# Antibody variants against a helix-turn-helix protein

The starting design was an antibody Fv modelled against a helix-turn-helix type 11 domain-containing protein, lying across its helices and neighbouring loops.

Target sequence: MTIKPSKTQTSFLRRLLVAYLIDNDFNTVPKIIDATGMPRRTAQDTIKALHEIEVKIEQSARGEYRITDWGAVNKDWVKNNLRHVCEVLSYLNVEI

Starting design: VH: QVQLQESGPGLVKPSETLSLTCTVSGFTLSYALSHWVRQAPGKGLEWLGVISRSGRAKYNTPFTSRLTISVDTSKNQFSLKLSSVTAADTAVYYCARNDDGVIAHWGQGTLVTVSS VL: EIVLTQSPDFQSVTPKEKVTITCRASQSVDDDLHWYQQKPDQSPKLLIKHATELLSGIPSRFSGSGSGTDFTLTINSLEAEDAATYYCQQQTGWPYTFGQGTKLEIK

All structures and outcomes here were predicted by computation, and none was checked by experiment. Numbering runs sequentially along each chain.

Heavy-chain Tyr31, Leu33 and Asn98 surrounded the target's helical Asp34, while heavy-chain Arg56 and Lys58 reached the target loop carrying Leu92 and Asn93. Light-chain Asp31 and Glu53 formed salt bridges with target Arg40, and light-chain Trp94 and Tyr96 met target Gly37. Each candidate was built on, and compared with, the best design so far, called the parent.

## Around target Lys31 and Asp34

The first candidate, heavy-chain L29Y/D100E, was favored by the calculation and became the parent. In CDR-H1, Leu29 had made no lasting contact, whereas Tyr29 lay against target Lys31, whose long aliphatic stem can support a ring. CDR-H3 position 100 only grazed target Pro30 with either acid. The tyrosine was the likelier contributor, although neither mutation was tried alone.

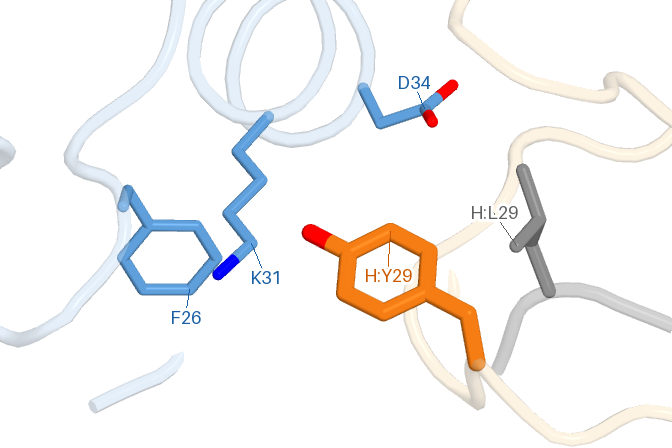
Heavy-chain L29Y, with the old side chain in gray, the new one in orange and target Phe26, Lys31 and Asp34 in blue. Only one of the repeated predictions is pictured each time, with dashes for its possible hydrogen bonds; the text goes by what most predictions agree on, which may be fewer bonds.

Heavy-chain Y29N/G101S was predicted to be deleterious. In CDR-H3, Ser101 settled against target Pro30 and Ile33 and made a backbone hydrogen bond to target Asp34, all residues that glycine had only skimmed. Asn29, however, gave up the contact with target Lys31, a loss that may have outweighed those gains.

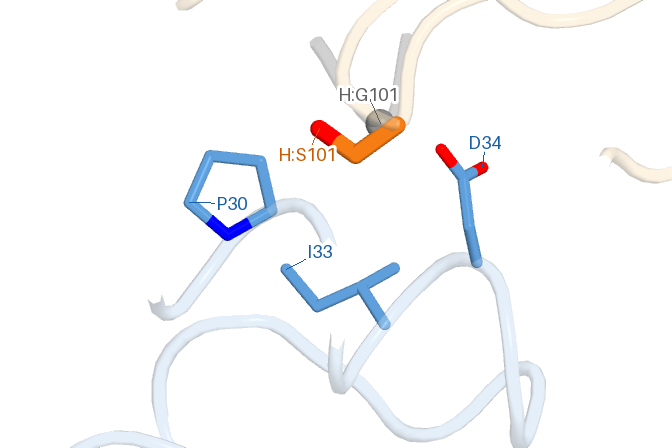
Heavy-chain G101S beside target Pro30, Ile33 and Asp34.

## Target Phe26 and Arg40

The calculation disfavored heavy-chain Y31V combined with light-chain D31E. Valine preserved the tyrosine's contact with target Phe26. In CDR-L1, glutamate lost the aspartate's salt bridge to target Arg40 and merely brushed Arg41, suggesting that the acid's length mattered even with its charge unchanged.

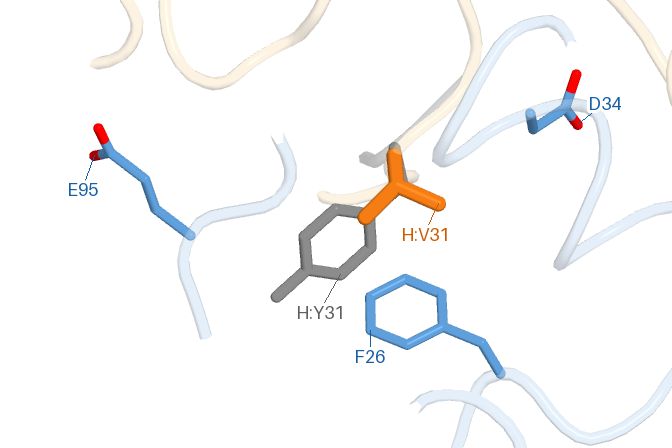
Heavy-chain Y31V with target Phe26, Asp34 and Glu95.

Light-chain E53A was predicted to be neutral, and the parent was kept. Alanine removed the CDR-L2 salt bridge to target Arg40 and put nothing in its place. That bridge appeared dispensable, perhaps because light-chain Asp31 already paired with the same arginine.

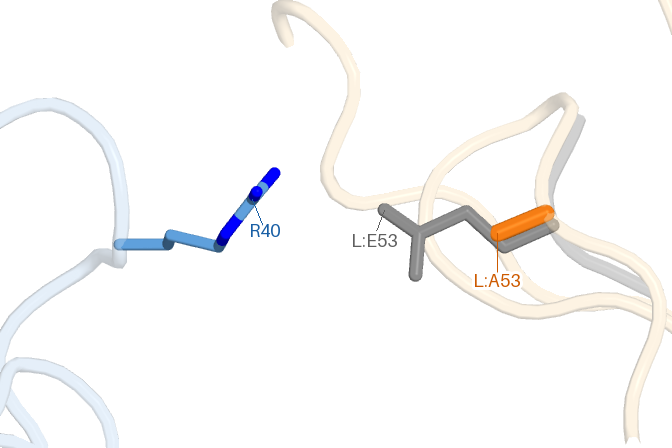
Light-chain E53A near target Arg40.

## The target's Leu92 loop and Asp34 helix

Heavy-chain R56S was predicted to be beneficial and was carried forward. Like arginine, this CDR-H2 serine rested against target Leu92 and Asn93, and its hydrogen bond went to the Asn93 backbone. Light-chain Trp94 also regained a hydrogen bond to the target Ser90 backbone, lost in the first candidate. A compact polar residue may have let the loop sit more comfortably.

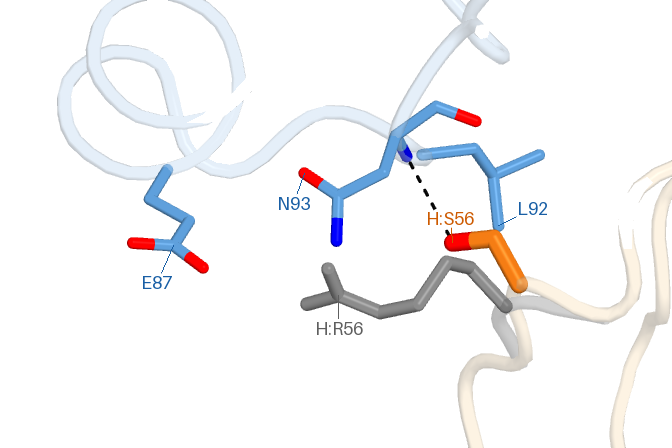
Heavy-chain R56S with target Glu87, Leu92 and Asn93.

Pairing heavy-chain Y31V with light-chain T92I left the prediction essentially unchanged. Valine retained target Phe26 but lost the tyrosine's contacts with Lys31 and Asp34. In CDR-L3, isoleucine pressed against target Pro39, which threonine had scarcely reached. The changes may have offset each other, or both may have mattered little.

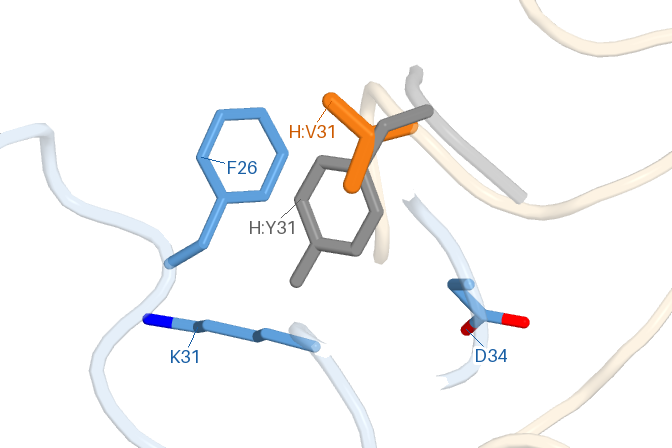
Heavy-chain Y31V beside target Phe26, Lys31 and Asp34.

Heavy-chain S52I/N98Y was strongly disfavored. In CDR-H2, Ser52 had grazed target Asn93, whereas isoleucine leaned on Leu92. In CDR-H3, Tyr98 replaced a hydrogen bond to target Asp34 with packing, and heavy-chain Tyr31 lost touch with target Lys31 and Asp34. Despite new hydrogen bonds elsewhere, the larger side chains may have crowded the interface.

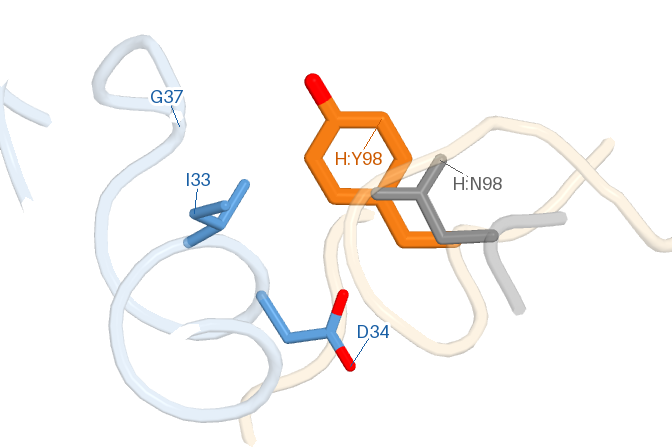
Heavy-chain N98Y with target Ile33, Asp34 and Gly37.

Heavy-chain S56R with light-chain E53T was predicted to be deleterious. Arginine lost the serine's hydrogen bond to the target Asn93 backbone and met the loop only loosely, while threonine dropped the salt bridge to target Arg40. Since removing that bridge alone had been neutral, the arginine was the probable cause.

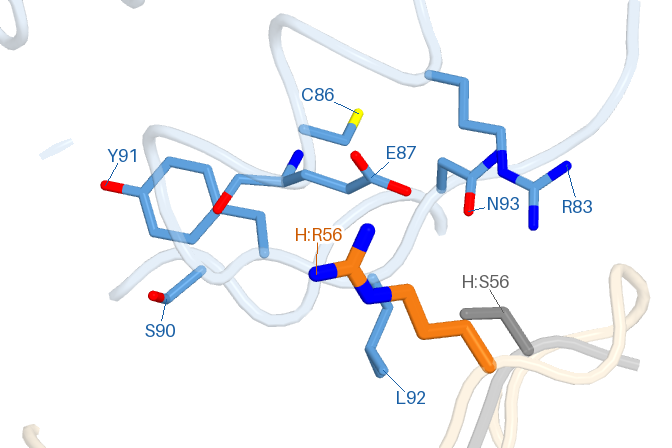
Heavy-chain S56R near target Arg83, Leu92 and Asn93.

The calculation disfavored heavy-chain K58Y plus light-chain Q91I. In CDR-H2, Lys58 had lain along target Leu92, which tyrosine hardly reached. In CDR-L3, isoleucine lost the glutamine's faint contacts with target Ile33 and Pro39. Greater hydrophobicity thus brought no closer packing at either position.

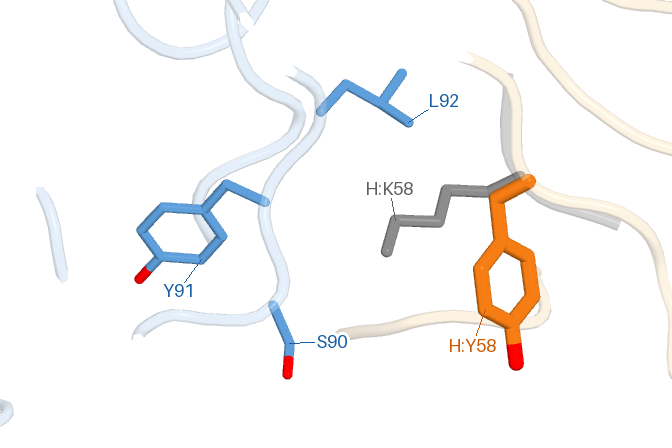
Heavy-chain K58Y with target Ser90, Tyr91 and Leu92.

A deleterious effect was predicted for heavy-chain S56D/N98Y. Asp56 kept the hydrogen bond to the target Asn93 backbone and the contact with Leu92, but no longer packed against Asn93. Tyr98 again gave up the hydrogen bond to target Asp34, lying against it and Gly37 instead. Either mutation could have been responsible.

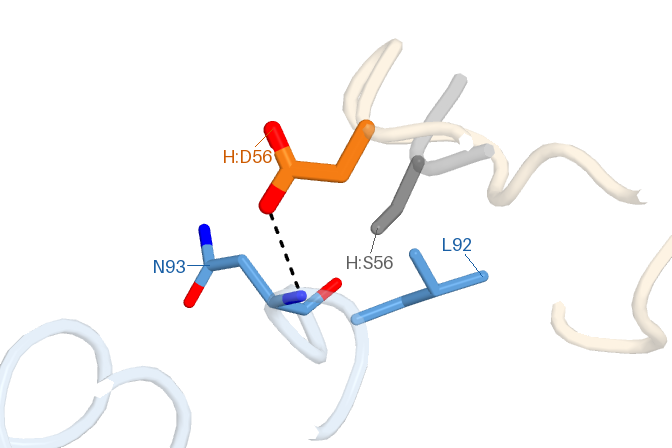
Heavy-chain S56D beside target Leu92 and Asn93.

Heavy-chain Y31A/N98G came out neutral in the calculation. Alanine shed the tyrosine's packing against target Phe26, Lys31 and Asp34, and glycine removed the hydrogen bond to Asp34. The contacts did not explain this tolerance. It did suggest that any penalty from Tyr98 had owed more to bulk than to the missing bond.

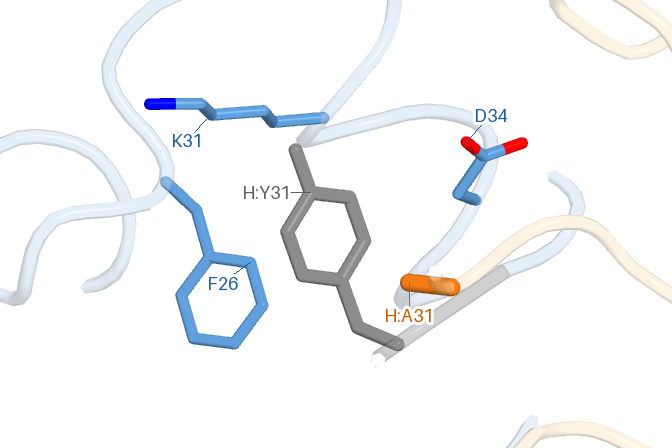
Heavy-chain Y31A with target Phe26, Lys31 and Asp34.

## The target segment from Pro39 to Arg41

Light-chain D32Y was predicted to be strongly deleterious. This CDR-L1 aspartate had hydrogen-bonded to the target Arg40 backbone. Tyrosine spread over target Pro39, Arg40 and Arg41 and bonded to the Arg41 backbone, while light-chain Asp30 lost its packing against that arginine. A small acid apparently suited this basic patch better than a ring with broader contact.

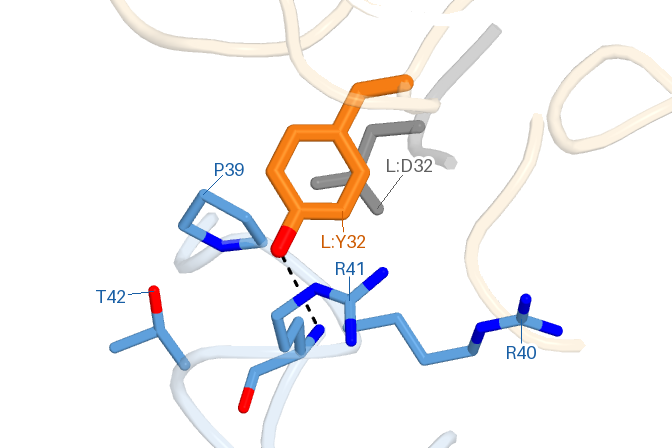
Light-chain D32Y with target Pro39, Arg40, Arg41 and Thr42.

Heavy-chain A32H with light-chain D32I was heavily disfavored. The CDR-H1 histidine, like alanine, only skimmed target Asp34. Isoleucine lay against target Pro39 and Arg40, but its side chain could not replace the aspartate's hydrogen bond. This fitted a preference for light-chain Asp32, though histidine may have contributed.

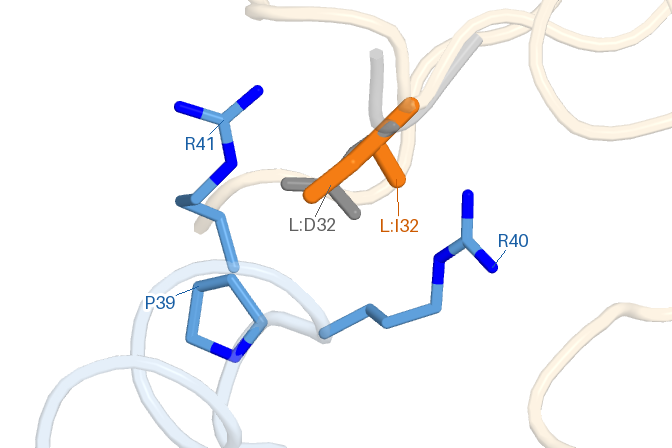
Light-chain D32I beside target Pro39, Arg40 and Arg41.

## CDR-H2 and target Leu92

The calculation strongly disfavored heavy-chain S52L/S56R. Leu52 exchanged the serine's glancing contact with target Asn93 for packing against Leu92, from which heavy-chain Leu33 and Lys58 withdrew. Arg56 stayed against the loop but lacked the hydrogen bond to the target Asn93 backbone. Leucine may have displaced useful neighbours, compounding the cost of arginine.

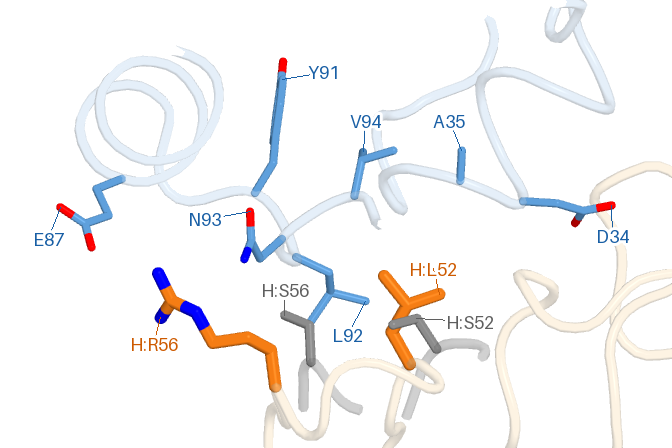
Heavy-chain S52L/S56R with target Asp34, Leu92 and Asn93.

Heavy-chain S30P/V50F was favored and became the parent. Val50 had scarcely reached target Leu92, whereas phenylalanine spanned Gly37 and Leu92, plausibly filling a gap with nonpolar surface. Heavy-chain Lys58 also gained a hydrogen bond to the target Ser90 backbone. Position 30 made no persistent contact before or after, but proline might have stiffened CDR-H1, so the credit could not be assigned.

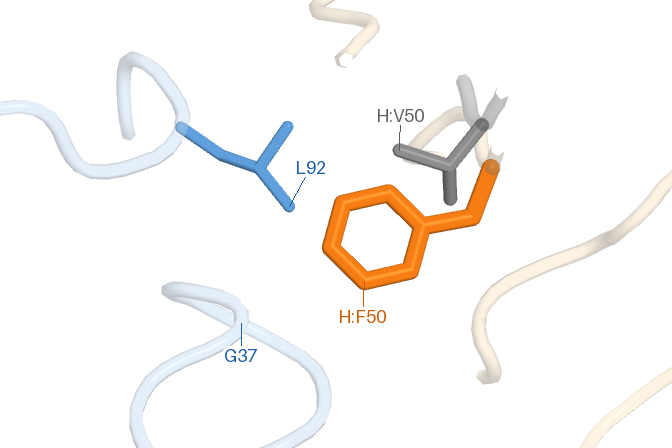
Heavy-chain V50F with target Gly37 and Leu92.

## The target arginines and Asn93

Heavy-chain S52D with light-chain D31N was predicted to be deleterious. Position 52 remained at the fringe of target Leu92 and Asn93, while Asn31 reduced the salt bridge with target Arg40 to a hydrogen bond. Lost charge pairing was a plausible cause, although the new CDR-H2 acid could also have carried a cost.

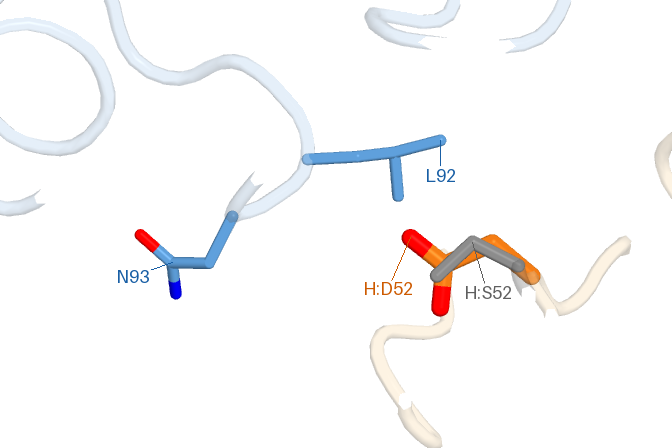
Heavy-chain S52D near target Leu92 and Asn93.

Light-chain D30W/T92I was neither favored nor disfavored, and was not retained. In CDR-L1, tryptophan kept the aspartate's packing against target Arg41 without its salt bridge. Ile92, like threonine, made only glancing contact with target Pro39. Aromatic rings can interact well with arginine, which may have compensated for the lost charge.

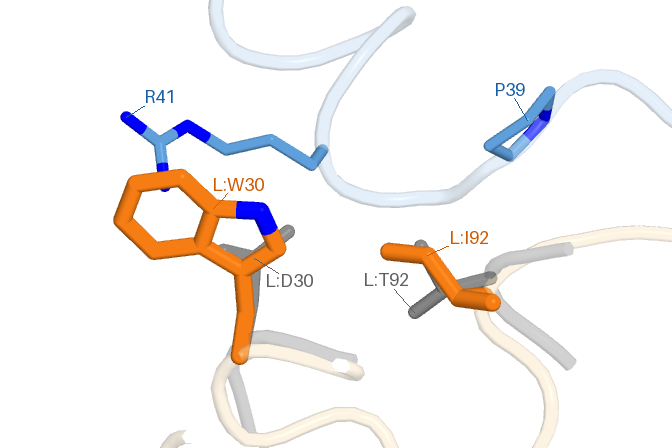
Light-chain D30W/T92I with target Pro39 and Arg41.

## The whole interface

The best design of the series carried heavy-chain L29Y/S30P/V50F/R56S/D100E and an unchanged light chain. The calculation strongly favored it over the start, and its interface was predicted with confidence.

Final design: VH: QVQLQESGPGLVKPSETLSLTCTVSGFTYPYALSHWVRQAPGKGLEWLGFISRSGSAKYNTPFTSRLTISVDTSKNQFSLKLSSVTAADTAVYYCARNDEGVIAHWGQGTLVTVSS VL: EIVLTQSPDFQSVTPKEKVTITCRASQSVDDDLHWYQQKPDQSPKLLIKHATELLSGIPSRFSGSGSGTDFTLTINSLEAEDAATYYCQQQTGWPYTFGQGTKLEIK

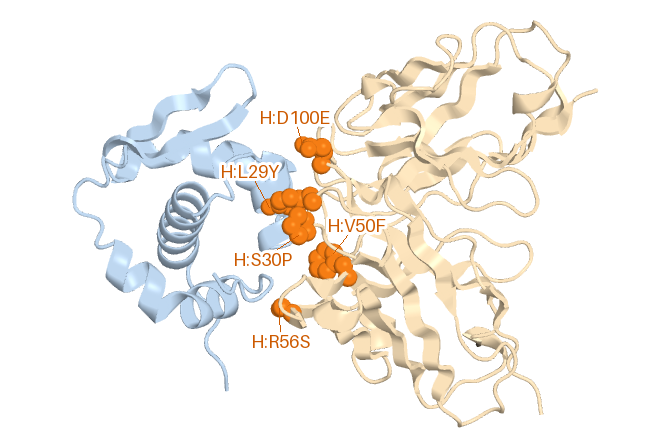
The final complex, with the target in pale blue, the binder in pale orange and side chains that differ from the start as orange spheres.

Against this target, the predictions favored aromatic side chains at heavy-chain position 29, against target Lys31 and Asp34, and at heavy-chain position 50, against target Gly37 and Leu92, although each arrived with a second mutation. They preferred a small, polar serine at heavy-chain position 56, bonded to the target Asn93 backbone, with heavy-chain Leu33 and Lys58 completing the packing around target Leu92. Near target Arg40, they favored short acids at light-chain positions 31 and 32. The evidence was clearest for Asp32, even though it was not among the final model's steady contacts.

The predictions argued against arginine at heavy-chain position 56 and large hydrophobic residues at light-chain position 32. Paired mutations also cautioned against bulk at heavy-chain positions 52 and 98. Heavy-chain Tyr31 and light-chain Asp30, Glu53 and Thr92 appeared more tolerant of change.